Biochemist: This site mixes greasy methionines, phenylalanines and leucines with charged side chains, so a binder has to cover nonpolar surface without stranding a charge away from water. The target is myelin P2 protein isoform X1 from Eurytemora carolleeae, and the binder is a 66-residue minibinder.

Target: MPGLKNVLEHQESEFTLLGTPDNYKQILGTWELESSENFVEFMGALGVSSFMLMGEDVMKPIIVFSFVNQLNQFKIETSTALKKCELVFSLGEPFVEITGDGRRTNSTVQLEGNIMTHVQNGELARGEKSTTIVRIFKESSLETECTITGPGEKISCKRVYKRIQDDYALQDLSLCPI

Starting binder: EEEEEEEEEEVIEEIESILSKLSPKQRKKFIKFLKKVKKELAKKGKSSTKDFIKFLKKMMKVLLTF

In silico complex, binder last:
């Protein structure tokens, strides 16, 4: 609940959605995890045990993409029943991120058409791995490929999300601008 | 302290709130999951409600990584 209050306190930006670029329509909205491939092995390479992942089938992550025209920023809200996280960024502008697995990364997000590439550069001084998340937004599916780009062995996983109705999932929380 | 009683009540309230929002089928799955986590933590000598909540929150954060 702590992150929800911060989001709600920025509600005046809700009224700036009218200028949203048309090509973002395929990206914006609510997506629910449908399937994962090689995720356990991938997370294991990041130091996360399979025991830590056993809730995935029960608590499918939901991702909400929104855009705040006034700030020229995307917002990614990810949630399960017990936890909600928020990430805010502008395309092409580096930012510091704490990943869910605990890495501090220098991250950048680019968008080319319907392909969003999220690079998470780990701190080499800490021996932390770098990852890249490639998201391909289709009409009803979001195909995500996550890759550990180094140091060490290159390992990938695939996660596929399906689009769901916005008023159904986190609409109340994601409507803070709207 | 001395926080154990507070956390126990908070855990119960949080879990009950979540359960009230789930369908009967989802609720059954969620309870089974919680029992499995508690069992696995007990094997590691971590049977307090505080350990359970801390672990659940960590699990949820990890699941949201990608």
């Amino acid at each position: 609940m702590p992150g929800l209050k911060n989001v709600l306190e920025h509600q005046e930006s809700e009224f700036t959605l009218l200028g949203t670029p048309d090509n973002y329509k395929q990206i914006l909205g609510t997506w629910e995890l449908e399937s994962s491939e090689n995720f356990v092995e991938f997370m294991g390479a990041l130091g996360v045990s399979s025991f830590m992942l056993m809730g995935e089938d029960v608590m499918k992550p939901i991702i909400v993409f929104s855009f705040v025209n006034q700030l020229n920023q995307f917002k990614i809200e990810t949630s399960t029943a017990l936890k909600k996280c928020e990430l805010v960024f502008s395309l092409g502008e580096p930012f510091v991120e704490i990943t869910g697995d605990g890495r501090r990364t220098n991250s950048t997000v680019q968008l080319e058409g319907n392909i969003m590439t999220h690079v998470q550069n780990g701190e080499l001084a800490r021996g932390e791995k770098s990852t890249t998340i490639v998201r391909i937004f289709k009409e009803s599916s979001l195909e995500t490929e996550c890759t550990i780009t180094g140091p060490g062995e290159k390992i990938s996983c695939k996660r596929v999300y399906k689009r769901i109705q916005d008023d159904y999932a986190l609409q109340d929380l994601s409507l803070c601008p709207i | 302290e001395e926080e154990e009683e507070e956390e126990e009540e908070e855990v119960i309230e949080e879990i009950e709130s979540i359960l009230s929002k789930l369908s009967p089928k989802q609720r059954k799955k969620f309870i089974k999951f919680l029992k499995k986590v508690k069992k696995e933590l007990a094997k590691k000598g971590k049977s307090s409600t505080k350990d359970f909540i801390k672990f659940l929150k960590k699990m949820m954060k990890v699941l949201l990584t990608f």

Structural biologist: Every structure and outcome here is a computed prediction, not a laboratory measurement. At the start, the binder's second and third helices lie against the target's stretch from Phe51 to Met59, while its first helix touches Ala81 and Leu82. Its tail ends in Phe66, among the target's Phe39, Phe42, Met43 and Ile133.

Biochemist: Does P24G make the binder less effective at binding the target?

Structural biologist: No, it is predicted to be about equally effective. Position 24, in the binder's second helix, makes no lasting target contact as proline or glycine. The starting design remains the running best.

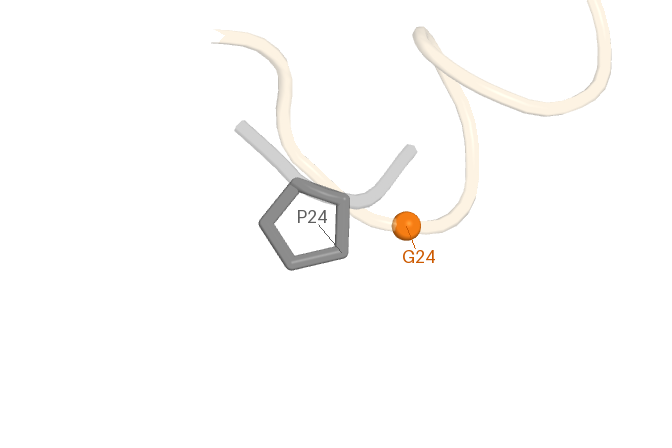
P24G, with no target residue near enough to draw; close-ups show old side chains in gray, new ones in orange and target residues in blue. In every panel, a dashed line is a polar contact in that particular model; the text counts only contacts that most of the models share.

Biochemist: Is L56F/M59L likely to make the binder stickier?

Structural biologist: No, likely less sticky, and the pair is dropped. In the binder's third helix, Leu56 has no steady target contact, while Met59 rests on the target's Met52. The mutant cannot be placed confidently, so either the added ring or the branched leucine could be responsible.

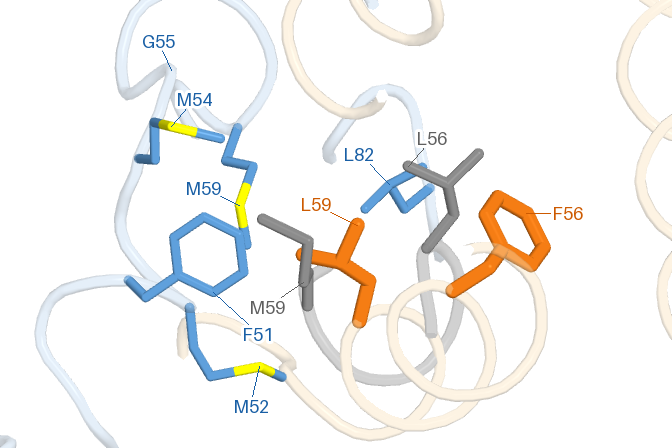
L56F/M59L near the target's Phe51, Met52 and Met54.

Biochemist: Is binding diminished in the S17R/T65S mutant?

Structural biologist: No, predicted binding is about the same, and neither substitution is kept. Position 17 in the first helix stays clear of the target. In the tail, Ser65 packs less than threonine but retains the hydrogen bond to the backbone of the target's Asp101, suggesting the methyl group is dispensable.

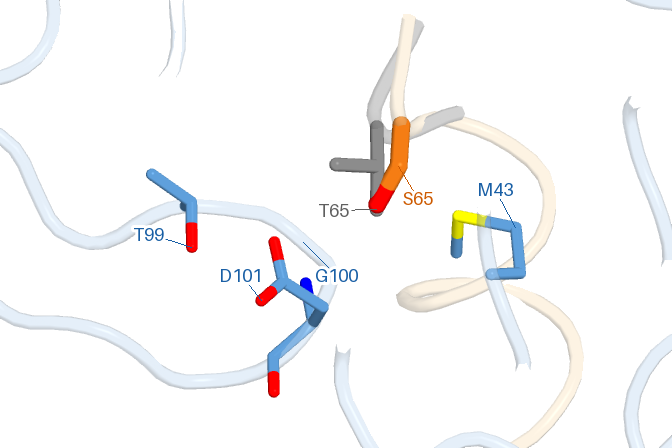
T65S beside the target's Gly100 and Asp101.

Biochemist: Claim: K36L/L64D binds better than the running best. Agree or disagree?

Structural biologist: Disagree; it is predicted to bind worse, with no reliable pose, and is discarded. The binder's Lys36 lies on the target's Met54, and its Leu64 nestles against strand residues including Thr78, Ser79 and Thr80. Burying a carboxylate there would probably be costly, though the two substitutions are not separated.

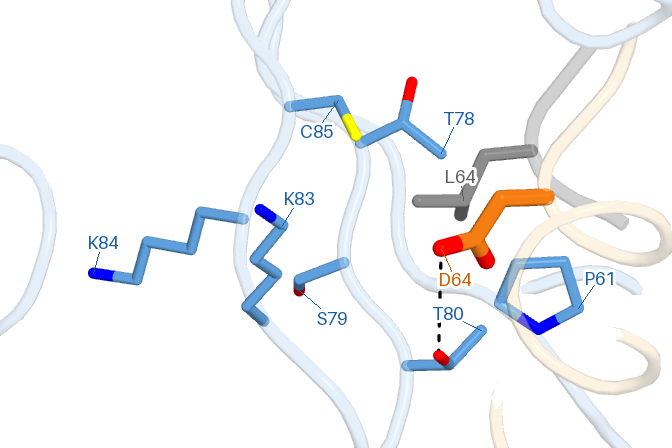
L64D against the target's Thr78, Ser79 and Thr80.

Biochemist: Does E40I/L63Y weaken the binder?

Structural biologist: Yes, the prediction is weaker, so we keep the starting design. The binder's Glu40 touches the target's Phe51, and its Leu63 fits against Leu53, Gly55 and Glu56. Tyrosine may be too large to lie so close to that helix, but the mutant's placement is too uncertain to tell.

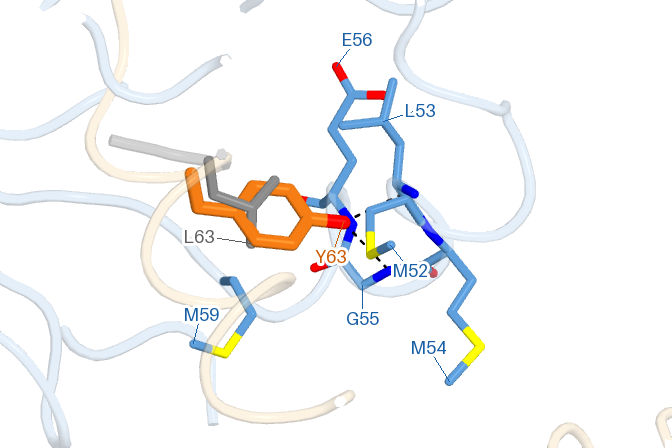
L63Y near the target's Leu53, Gly55 and Glu56.

Biochemist: Is E40V likely to make it stickier?

Structural biologist: No, likely unchanged, and it is not adopted. Valine meets the target's Phe51 just as glutamate does, so the charge seems unnecessary. Tolerance of a branched nonpolar residue here also points toward Tyr63 as the previous mutant's problem.

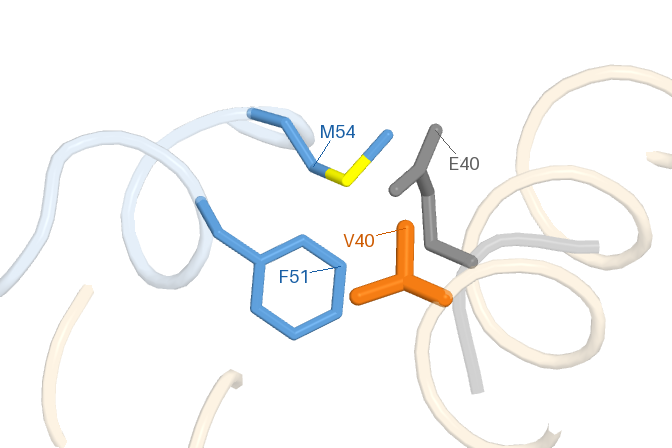
E40V beside the target's Phe51 and Met54.

Biochemist: Is binding diminished with E40D/F66L?

Structural biologist: Yes, diminished in the prediction, and the pair is set aside. Aspartate shortens the binder's side chain next to the target's Phe51, while leucine removes the terminal ring from the pocket around Phe39, Phe42 and Ile133. No trustworthy pose emerges to show which matters.

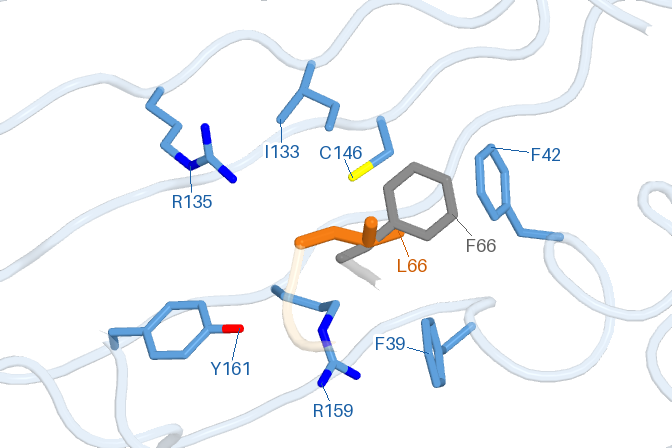
F66L among the target's Phe39, Phe42, Ile133 and Tyr161.

Biochemist: Claim: E14R/F66V is a better binder than the running best. Agree?

Structural biologist: Agree, it is predicted to bind better and becomes the running best. Arg14 in the first helix reaches the target's Ile178, where glutamate had no steady contact. Val66 gives up most of the ring's contacts but sits against the target's Cys146 and Arg159. Its backbone keeps the hydrogen bond to Tyr161 and adds one to Arg159, which the backbone of the binder's Leu63 now bonds to as well. Valine may let the tail settle differently, though Arg14 could account for the gain.

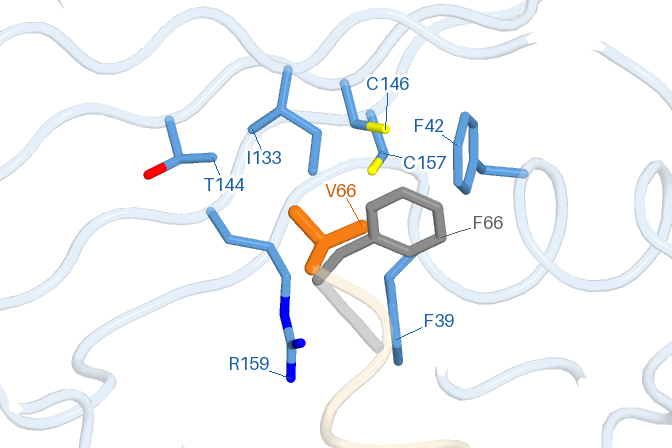
F66V near the target's Ile133, Cys146 and Arg159.

Biochemist: Does K36N/K57S/K61D render the binder less effective?

Structural biologist: No, it is predicted to be more effective, and all three are carried forward. The binder's Lys61 had lain against the target's Lys83, positive beside positive; Asp61 forms a salt bridge with it instead. Ser57 hydrogen-bonds to the same lysine, whereas Lys57 had no stable contact. Asn36 simply keeps the contact with the target's Met54. Better charge matching is a plausible explanation, although no substitution is isolated.

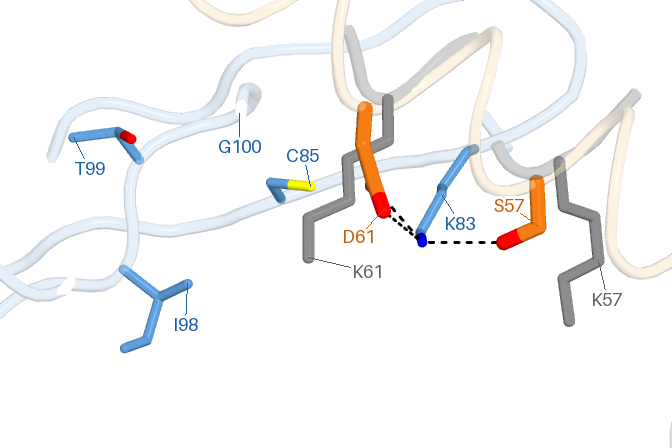
K57S/K61D around the target's Lys83 and Gly100.

Biochemist: Is V11M/F55A likely to make it stickier?

Structural biologist: Yes, likely stickier, and it takes over as the running best. Met11 extends from the first helix to the target's Leu82, which valine did not reach. Ala55 in the third helix loses the target's Met52 but still touches Phe51, and the binder's Val37 now joins it there. Losing the ring may let the helices settle around Phe51, or the methionine may supply the benefit.

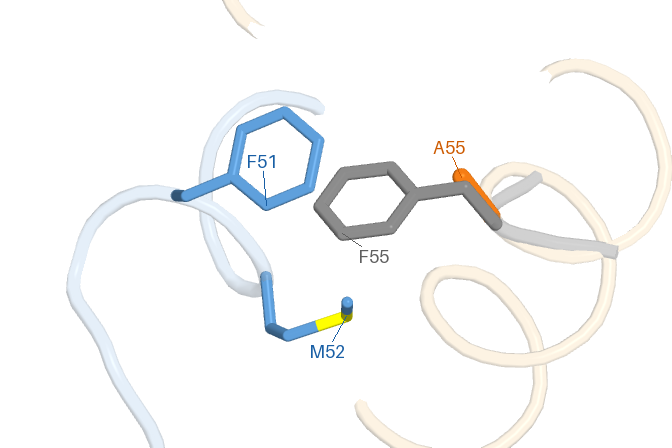
F55A beside the target's Phe51 and Met52.

Biochemist: Is binding diminished by F30Y?

Structural biologist: Yes, it is predicted to fall, so phenylalanine stays. From the second helix, Phe30 contacts the target's Met59 and Leu82; tyrosine keeps only Met59. The binder's Ala55 and Leu63 lose contacts too, though a few form elsewhere. The added hydroxyl probably fits poorly between those nonpolar side chains.

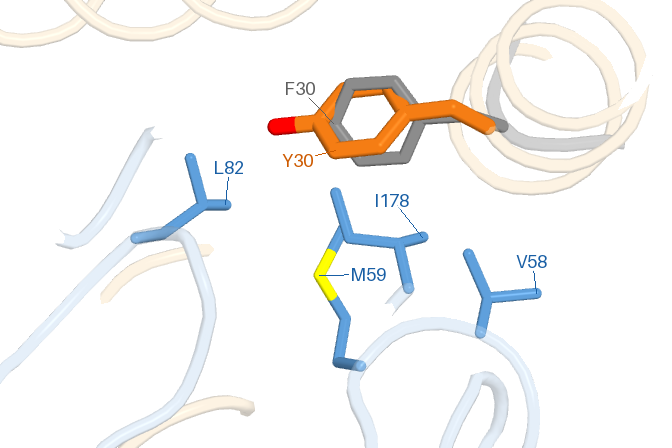
F30Y among the target's Val58, Met59 and Leu82.

Biochemist: Claim: K21W/V62G beats the running best. Agree or disagree?

Structural biologist: Disagree; modelled binding is worse, and it is not retained. Position 21 in the first helix makes no steady target contact with either residue. Val62 packs against the target's Val48 and Leu53, whereas glycine only grazes its surroundings. Lost packing and a floppier third helix are the likelier causes.

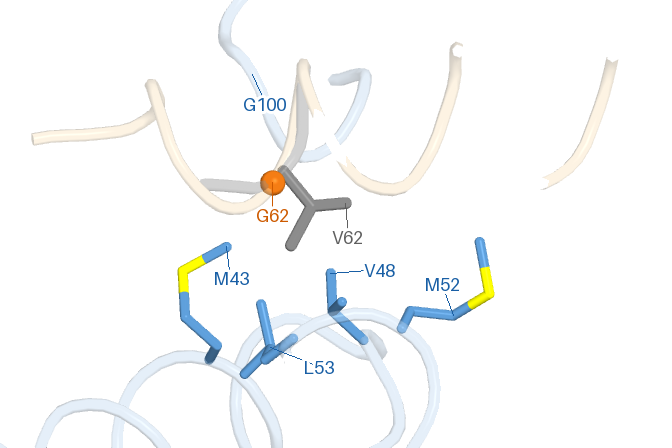
V62G near the target's Met43, Val48 and Leu53.

Biochemist: Does I18T make the binder less effective?

Structural biologist: No, more effective by prediction, and it is the new running best. Ile18 in the first helix rests on the target's Ala81 and Leu82, which threonine merely brushes. The binder's Arg14 trades a hydrogen bond to the target's Ala81 backbone for contact with Lys83, and its Leu22 meets Ile178. The helix may sit more comfortably, but the contacts do not clearly explain the gain.

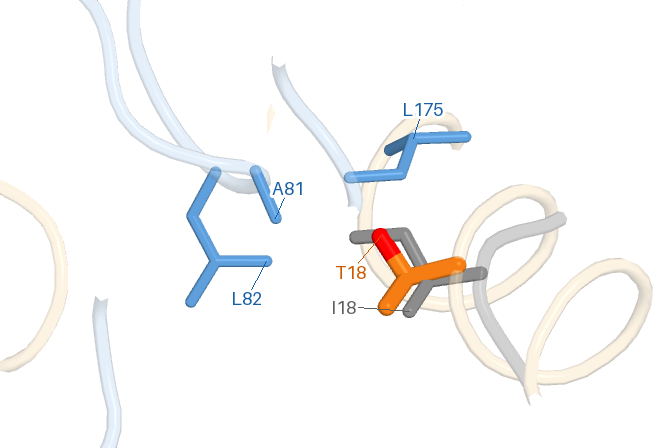
I18T beside the target's Ala81, Leu82 and Leu175.

Biochemist: Is K39R likely to make it stickier?

Structural biologist: No, likely unchanged, so lysine stays. The substitution preserves the charge at a second-helix position where neither side chain engages the target.

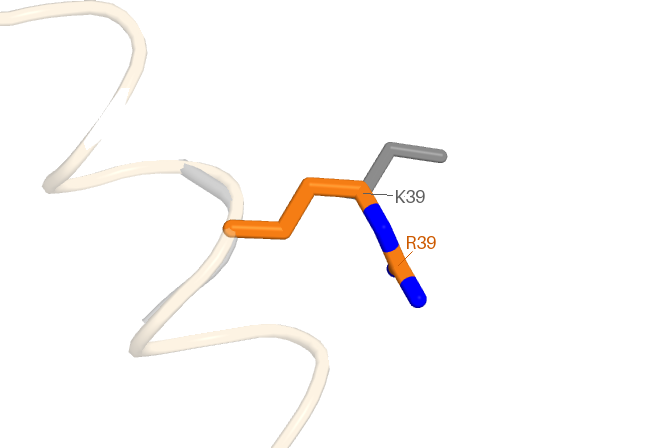
K39R, with no target residue near enough to draw.

Biochemist: Is binding diminished in K44M/M59Q?

Structural biologist: No, it is expected to be about equal, and the running best stands. Met44 leans on the target's Phe51 as lysine does, presumably because both offer a long carbon chain. The binder's Gln59 keeps the target's Met52, loses Met54 and hydrogen-bonds to the Phe51 backbone, perhaps an even exchange.

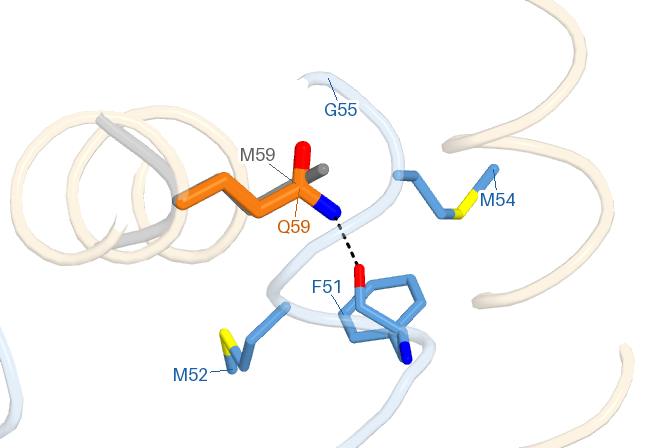
M59Q near the target's Phe51, Met52 and Met54.

Biochemist: Claim: V37T/L64T/T65S is a better binder. Agree?

Structural biologist: Disagree; it is predicted to be about equal and is not carried forward. Thr37, shaped like valine, still touches the target's Phe51. Thr64 keeps Pro61 and Thr78 but loses Ser79 and Thr80, and Ser65 loses the hydrogen bond to Asp101 and makes only glancing contacts. Why these losses cost so little is unclear. Threonine's acceptance at 64 suggests that the earlier aspartate, if at fault, suffered from its charge more than its size.

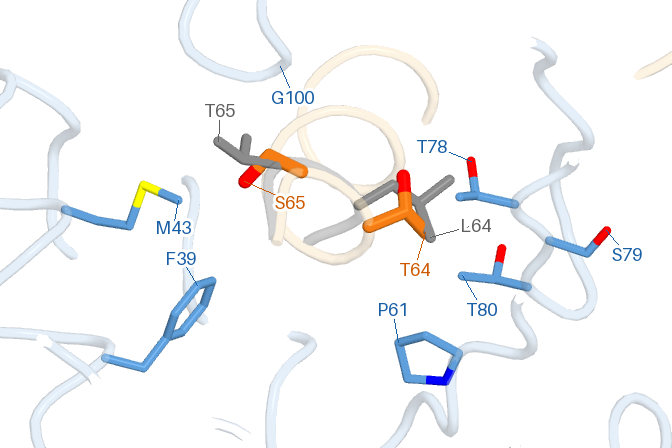
L64T/T65S near the target's Pro61, Thr78, Met43 and Gly100.

Biochemist: Which design is best overall?

Structural biologist: The one carrying V11M/E14R/I18T/K36N/F55A/K57S/K61D/F66V. It is predicted to bind far better than the start, and its interface is modelled with confidence.

Final binder: EEEEEEEEEEMIERIESTLSKLSPKQRKKFIKFLKNVKKELAKKGKSSTKDFIKALSKMMDVLLTV

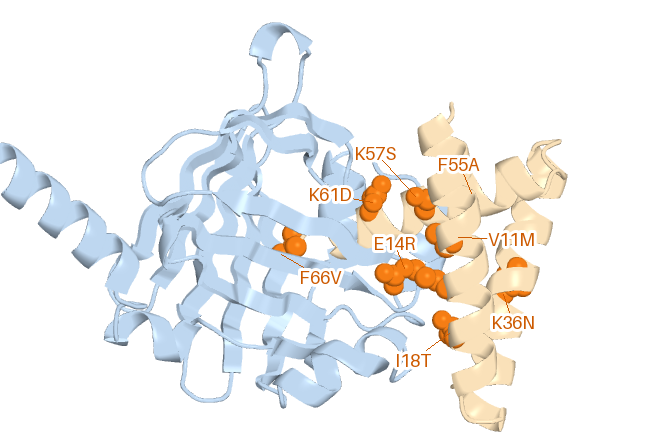
The final complex, with the target pale blue, the binder pale orange and side chains that differ from the start as orange spheres.

Biochemist: So what does this target want from a binder?

Structural biologist: The predictions favor a nonpolar core with well-placed polar partners. The binder's Phe30 and Phe33 cover the target's Met59 and its neighbors, Val62 and Leu63 pack along the helix holding Leu53 and Gly55, and Val37 and Ala55 meet Phe51. Asp61 and Ser57 complement the target's Lys83, while a tail ending in valine offers backbone hydrogen bonds to Arg159 and Tyr161. Near the target's Leu82, the favored first helix has long side chains at 11 and 14 and the smaller threonine at 18.

Binder positions 37, 40, 44, 59, 64 and 65 accept some changes in polarity or size. The clearest thing to avoid is a hydroxyl on the ring at 30. Glycine at 62, tyrosine at 63, aspartate at 64 and lysine at 61 also look unfavorable, though each is judged only alongside other substitutions.